Redesigning a minibinder against a Sulfuricurvum diguanylate cyclase

The target is a diguanylate cyclase from an unclassified Sulfuricurvum, possibly a single domain of it: MRHVVVFTDITKLNQLATQDVLTQVANRFKFDQVLEHSIALSQRYGRPLSIMIIDVDHFKAVNDTYGHLIGDEVLKKLAKILSDGIRKSDVIARWGGEEFVVLLPDSELTSAVKLAETLRAKVAESDFTPAKNMTCSIGVVRWNDGDTPDQLLKRVDEKLYTAKESGRNRVIS

The starting design is a 63-residue minibinder: DKEELIKKFFKILLSRGKYLIKFMKEGDASRPRRTEEEKEKEKETQLENFLAFAKEFIKFVKQ

This is the structural model for those sequences.
């Protein structure tokens, strides 16, 4: 009994340290650490690095219409679709309430955009009943030499904003 | 052993505390287009995440 309780506490501590409770993808704190490390490696070795940020279109309307429990189910299903669509070397995190970010090591912008379009299409064709069909908007950028983590994240956020302003359900790079 | 685990998780707690302080002082400069309501909700979320970890760490130490 005592050893089982200690093991459970360690597992919960590890999960709270690095994971989003709802979706079990990485939390924002963990993503920032991995991003910092990956930029250092890309700068040292001259390797490409890309990121994307993904936002659920009209998510507030889902919560307003169906309640938070259904909204939470939408986020969990989205997280699974995204997690299943990326490589093991890629890192997905929950960035905000309805936003996810993906780190793409060793990826040029064109490869990252192709993956983003694949993920967008998979989301658009998935069934989120009772919310039915959901779409997402995606910003994609490549790390440029000299970019800090904050500068890179700011650029990808600008691409996401453009995706939303230009009609949603699209990838902007 | 338990002492080594306490040291490990305490280092994580300190790192998360530094992250929280930076977030609260500087905000999220990478996301300038959010409303003030969204910014405040994000700060509250980050604080709650930190407190959840800290509470669980305290439980582990007390065992």
């Amino acid at each position: 009994m005592r050893h089982v309780v200690v093991f459970t506490d360690i597992t919960k501590l590890n999960q709270l340290a690095t994971q989003d409770v709802l979706t079990q993808v990485a939390n924002r704190f963990k993503f920032d650490q991995v991003l910092e490390h990956s930029i250092a490696l890309s700068q040292r070795y001259g390797r490409p690095l890309s990121i994307m940020i993904i936002d659920v279109d009209h998510f507030k309307a889902v919560n307003d219409t169906y309640g938070h429990l259904i909204g939470d189910e939408v986020l969990k299903k989205l997280a699974k679709i995204l997690s299943d669509g990326i490589r093991k070397s890629d890192v997905i995190a929950r960035w905000g309430g309805e936003e996810f970010v993906v780190l793409l090591p060793d990826s040029e912008l064109t490869s990252a955009v192709k993956l983003a379009e694949t993920l967008r299409a998979k989301v658009a064709e998935s069934d989120f009943t009772p919310a039915k069909n959901m779409t997402c908007s995606i910003g994609v950028v490549r790390w440029n030499d000299g970019d800090t983590p904050d500068q890179l994240l700011k650029r990808v956020d600008e691409k996401l904003y453009t995706a939303k302003e230009s009609g949603r359900n699209r990838v902007i790079s | 052993d338990k002492e080594e685990l306490i040291k490990k998780f305490f280092k994580i707690l300190l790192s998360r505390g530094k992250y929280l302080i930076k977030f609260m002082k500087e905000g999220d400069a990478s996301r300038p287009r959010r409303t003030e309501e969204e910014k405040e909700k994000e700060k509250e979320t980050q604080l709650e995440n930190f407190l959840a970890f800290a509470k669980e760490f305290i439980k582990f130490v007390k065992q």

All structures and binding outcomes here are computed predictions, not measurements.

The first mutant, F53→S in the binder's second helix, is predicted to diminish binding. The phenylalanine lies across L13, L16 and A17 on a target helix. Serine reaches only L16, and its new backbone hydrogen bond there probably cannot repay the lost hydrophobic cover. The starting design remains the parent, the best design so far, on which each mutant is built.

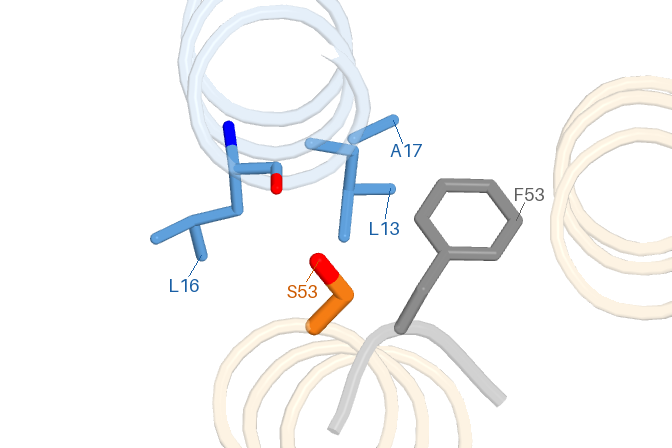
F53→S beside target L13, L16 and A17, with the old side chain gray, the new one orange and target residues blue. These views use one predicted model apiece and draw its polar contacts as dashes; the text counts only contacts that most of the models share.

Pairing F9→K in the first helix with S30→D in the connecting loop gives a predicted loss. Lysine keeps contact with target L13 and hydrogen-bonds to N14, but puts a charge where a greasy ring was. Aspartate leaves target L153 for K154 and sits near the similarly charged D150. Either could be responsible, and both are dropped.

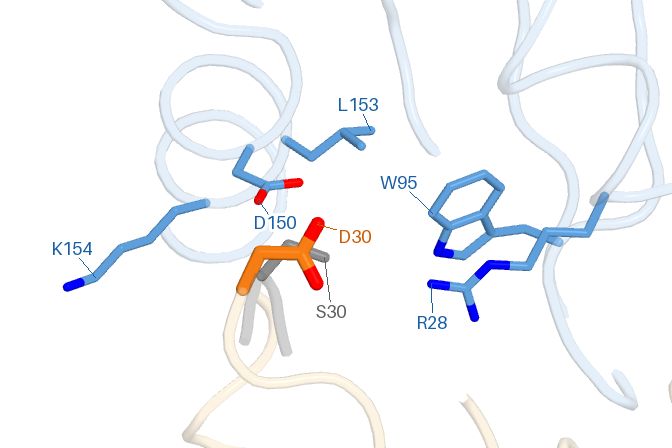
S30→D with target R28, W95, D150, L153 and K154.

With A29→S in the loop, predicted affinity is about the same. Alanine only grazes target K154 and serine only grazes D150, so little seems to be at stake. The parent stays.

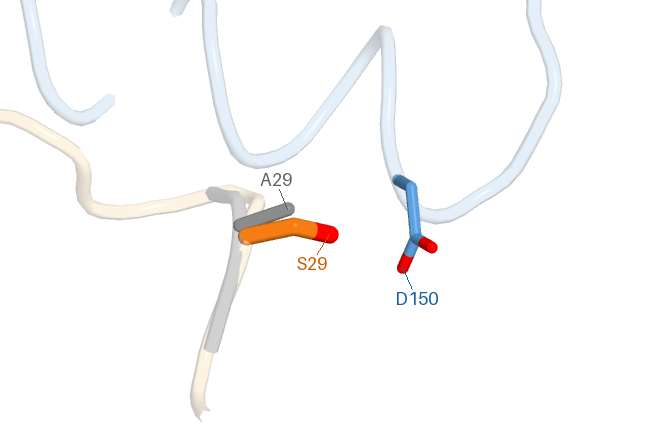
A29→S near target D150.

The modelled interaction gets weaker with F9→S and A29→E, and neither is kept. Serine is too short to replace the ring against target L13 and N14, while the glutamate finds no lasting partner. Lost packing is a plausible cause, though both losing mutants at position 9 also add an acid to the loop.

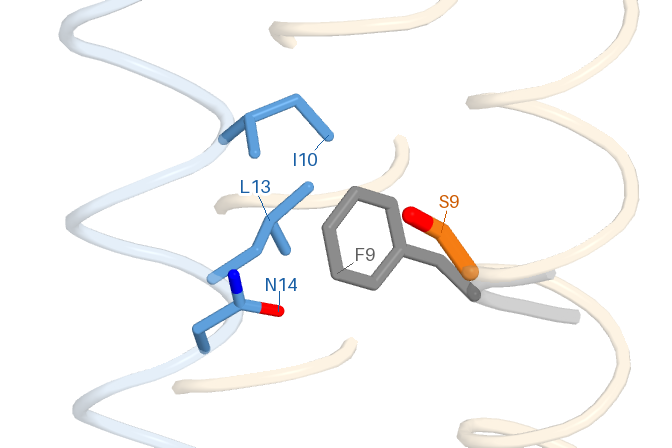
F9→S with target I10, L13 and N14.

L5→Y and I12→L, both in the first helix, leave predicted binding level. Tyrosine rests on target I10 as leucine did, and the new L12 keeps target A17 while adding F29. These swaps largely preserve the hydrophobic contacts and are not adopted.

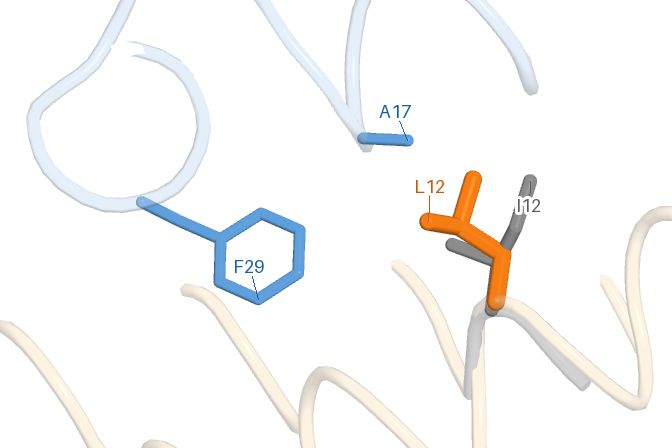
I12→L with target A17 and F29.

Combining S30→R in the loop with F60→L near the binder's C-terminus makes no real predicted difference. Arginine forms salt bridges with target D32 and D150 but also approaches the positive R28. The smaller leucine holds target L13 and lets go of I10. Gains and losses may cancel, and the parent stands.

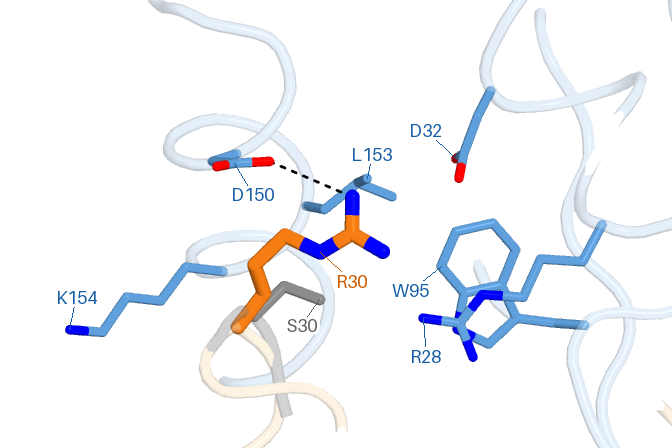
S30→R among target R28, D32, W95, D150, L153 and K154.

A52→L in the second helix is expected to bind much like the parent. Leucine makes firm contact with target L16, which alanine only brushed. Binder F53 and E56 already cover that residue, perhaps leaving little to gain, and alanine stays.

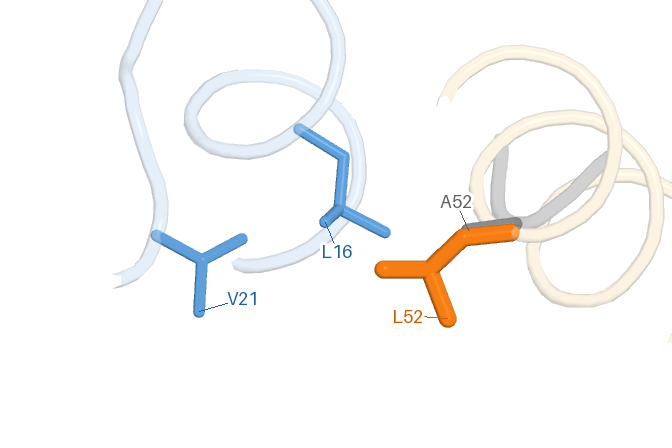
A52→L with target L16 and V21.

R16→Y in the first helix and T45→V in the second together give a large predicted gain. Tyrosine gives up arginine's hydrogen bonds to the backbone of target L16 and A17, stays against F29 and bonds to N27. Valine settles against target R94, where threonine had no stable contact. An aromatic neighbor may suit F29, and valine may suit the nonpolar stem of R94, but neither change is tested alone. This mutant becomes the parent.

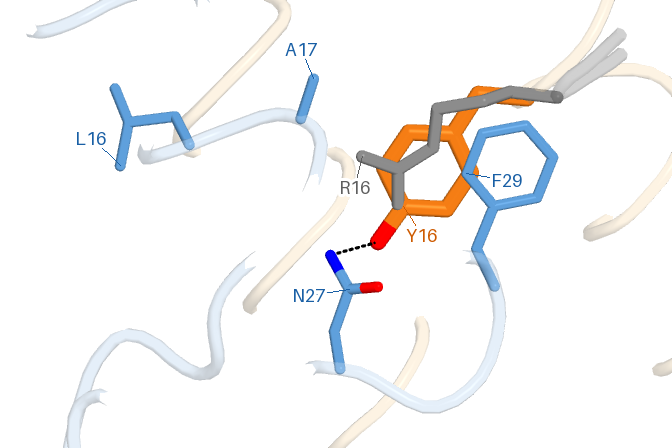
R16→Y with target L16, A17, N27 and F29.

Predicted affinity holds steady with L5→A in the first helix and F57→H in the second. Even alanine reaches target I10, and histidine skims L13 as phenylalanine did. Neither position appears to need a large hydrophobic group, and the parent is unchanged.

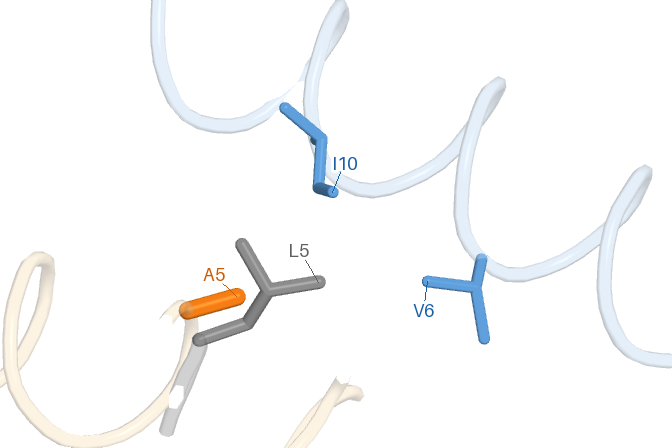
L5→A near target V6 and I10.

K41→N in the second helix is neutral in the prediction and is set aside. It removes a positive charge from beside target R94 but loses most of the contact with G97, possibly an even trade.

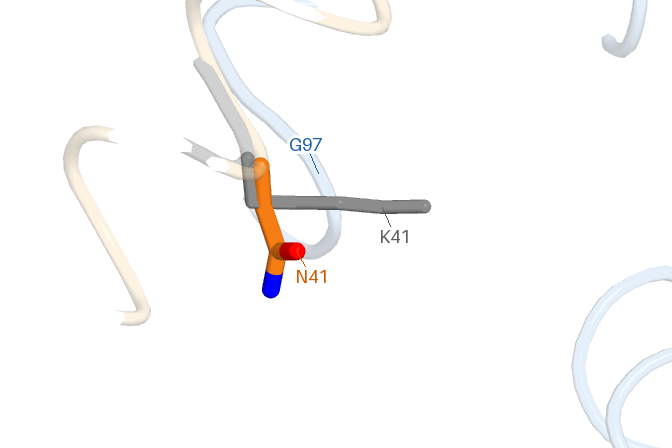
K41→N near target G97.

N49→S, also in the second helix, is expected to be a weaker binder. Asparagine hydrogen-bonds to D20 and the backbone of V21 in a target loop. The shorter serine makes neither bond, and binder V45 loses its contact with R94 too. The amide's reach probably anchors this stretch of helix, and it is retained.

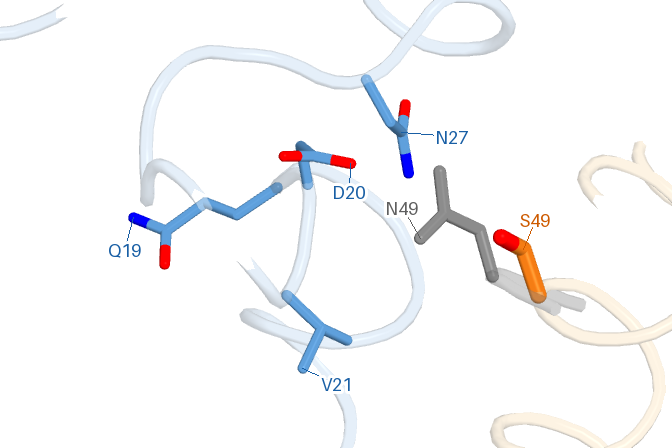
N49→S with target Q19, D20, V21 and N27.

Adding S15→W in the first helix and E42→Y in the second leaves the modelled interaction about as strong. Tryptophan lies against target F29 and Q33. Tyrosine removes a negative charge near target E99, hydrogen-bonds to R28 and rests on W95 and G96. The contacts do not explain why this brings no benefit, and the pair is not kept.

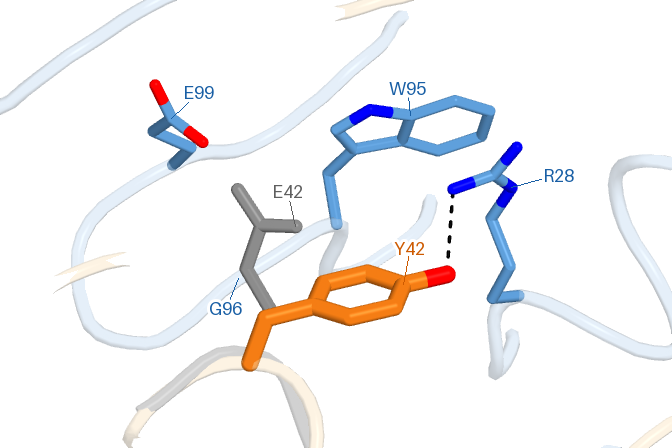
E42→Y with target R28, W95, G96 and E99.

V45→N has little effect on predicted binding, although asparagine loses the contact with target R94. That contact seems dispensable, which hints that tyrosine 16 mattered more in the earlier pair. Valine stays.

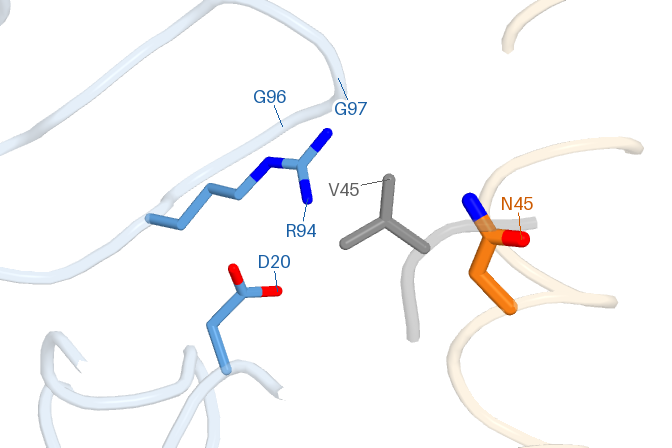
V45→N with target D20, R94, G96 and G97.

For F9→H and F23→M in the first helix, predicted affinity matches the parent's, so neither carries forward. Histidine keeps a flat ring on target I10 and L13 and hydrogen-bonds to N14, which may be why it is tolerated. Methionine, like the phenylalanine it replaces, hardly meets target R28.

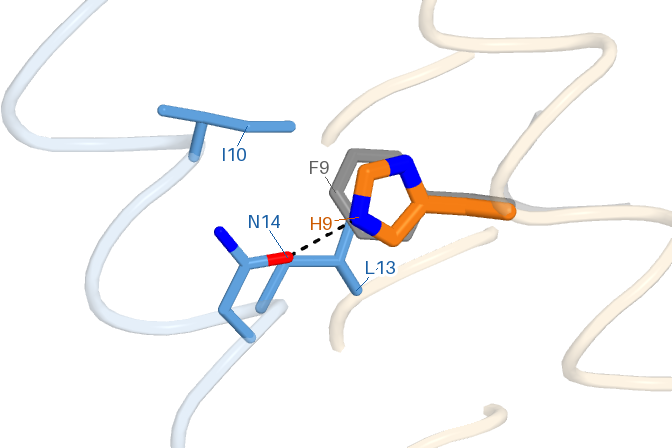
F9→H with target I10, L13 and N14.

K8→R in the first helix and R31→L in the loop produce neither a predicted gain nor a loss. Position 8 goes from a glancing contact with target N14 to nothing stable. Leucine still lies against target W95 and D157 but forfeits the salt bridges to E99 and D157, suggesting these are not essential. The parent is kept.

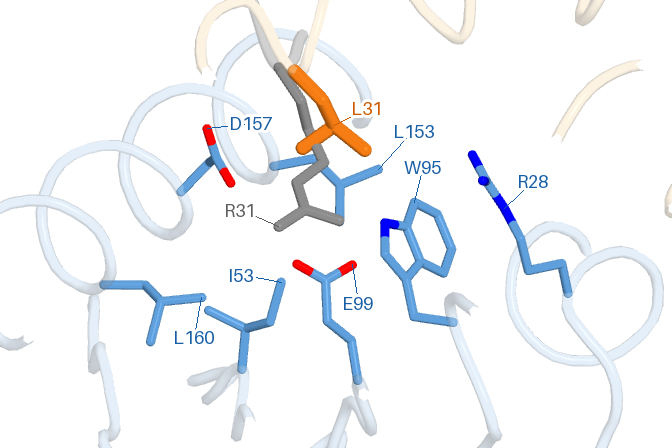
R31→L among target R28, I53, W95, E99, L153, D157 and L160.

R33→H in the loop is predicted to boost binding. Both side chains rest against target Y161. A compact ring may fit that tyrosine better than a flexible arginine, though the contacts alone do not show why. Binder Y16 loses its bond to target N27, as in several neutral mutants, so that bond looks optional. H33 joins the parent.

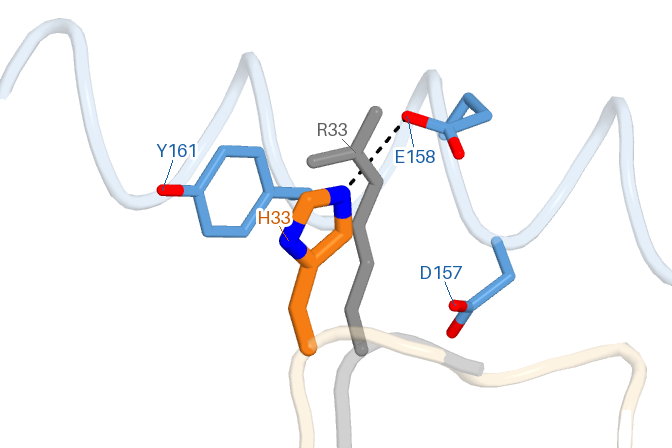
R33→H with target D157, E158 and Y161.

With E42→S, the modelled interaction gets stronger, and this becomes the new parent. In the preceding model, glutamate forms a salt bridge with target R28 and presses against G96. Serine sits lightly beside R28 and the W95–G97 loop, while binder Q46 gains a hydrogen bond to the W95 backbone. A small neutral residue may fit better here. Removing the charge may not be enough, since the earlier tyrosine mutant did so without benefit.

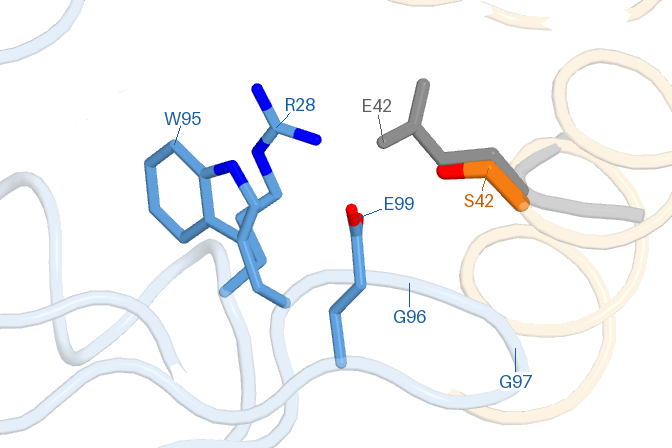
E42→S with target R28, W95, G96, G97 and E99.

V45→I leaves predicted affinity essentially unchanged and is not taken up. Isoleucine extends the contact from target R94 to G96 and G97, but binder K41 loses G97 and Q46 loses its bond to W95. The extra bulk may simply displace its neighbors' contacts.

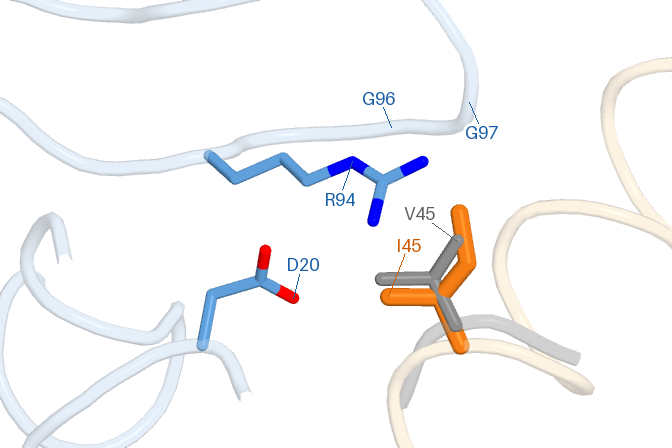
V45→I with target D20, R94, G96 and G97.

K41→T is expected to bind about as well as the parent, which stays. Threonine only brushes target G97, where lysine made fuller contact. As with asparagine, the position appears tolerant.

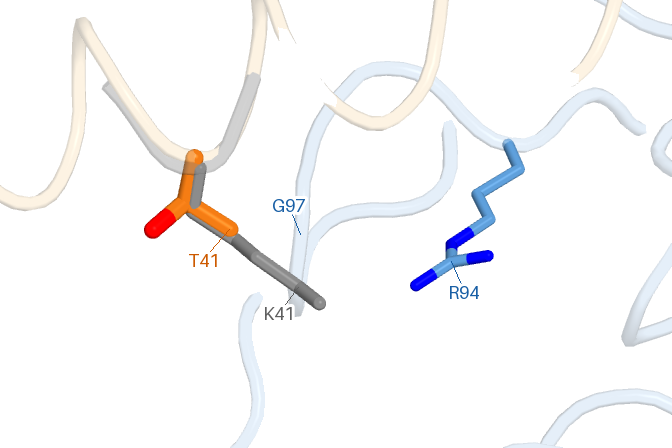
K41→T near target R94 and G97.

The best design carries R16→Y, R33→H, E42→S and T45→V. It is predicted to bind far more strongly than the starting design, with a confidently modelled interface: DKEELIKKFFKILLSYGKYLIKFMKEGDASRPHRTEEEKEKSKEVQLENFLAFAKEFIKFVKQ

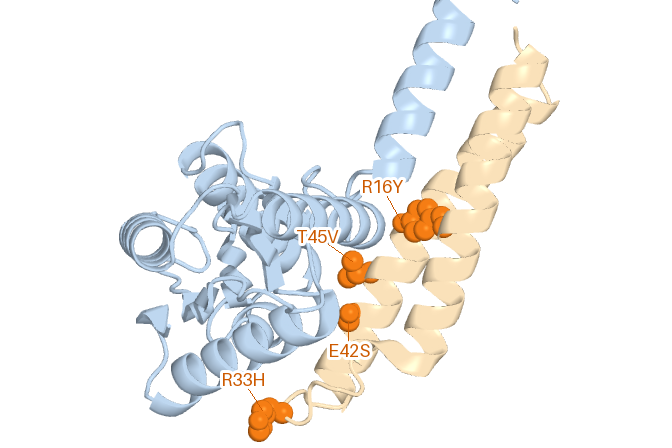
The final complex, with the target pale blue, the binder pale orange and the side chains that differ from the start as orange spheres.

The predictions favor a binder that covers the target's I10, L13, L16 and A17 patch, with a large hydrophobic residue at binder position 53 and probably a ring at 9. They also favor asparagine at 49, bonded to target D20 and V21. The improved design places tyrosine at 16 against target F29 (introduced together with valine at 45), histidine at 33 against Y161, and a small neutral serine at 42 beside the W95–G97 loop. Binder Y19 and D28 engage target D32 and R28, and E56 pairs with K12, though none of these three was varied.

Avoid shrinking position 53 or 49 to serine, and be wary of losing the ring at 9 or adding acids at 29 and 30, changes that fared poorly in combination. Positions 5, 41 and 45 are forgiving, while extra bulk at 15 or 52 and extra salt bridges from 30 bring no predicted gain in the mutants tried.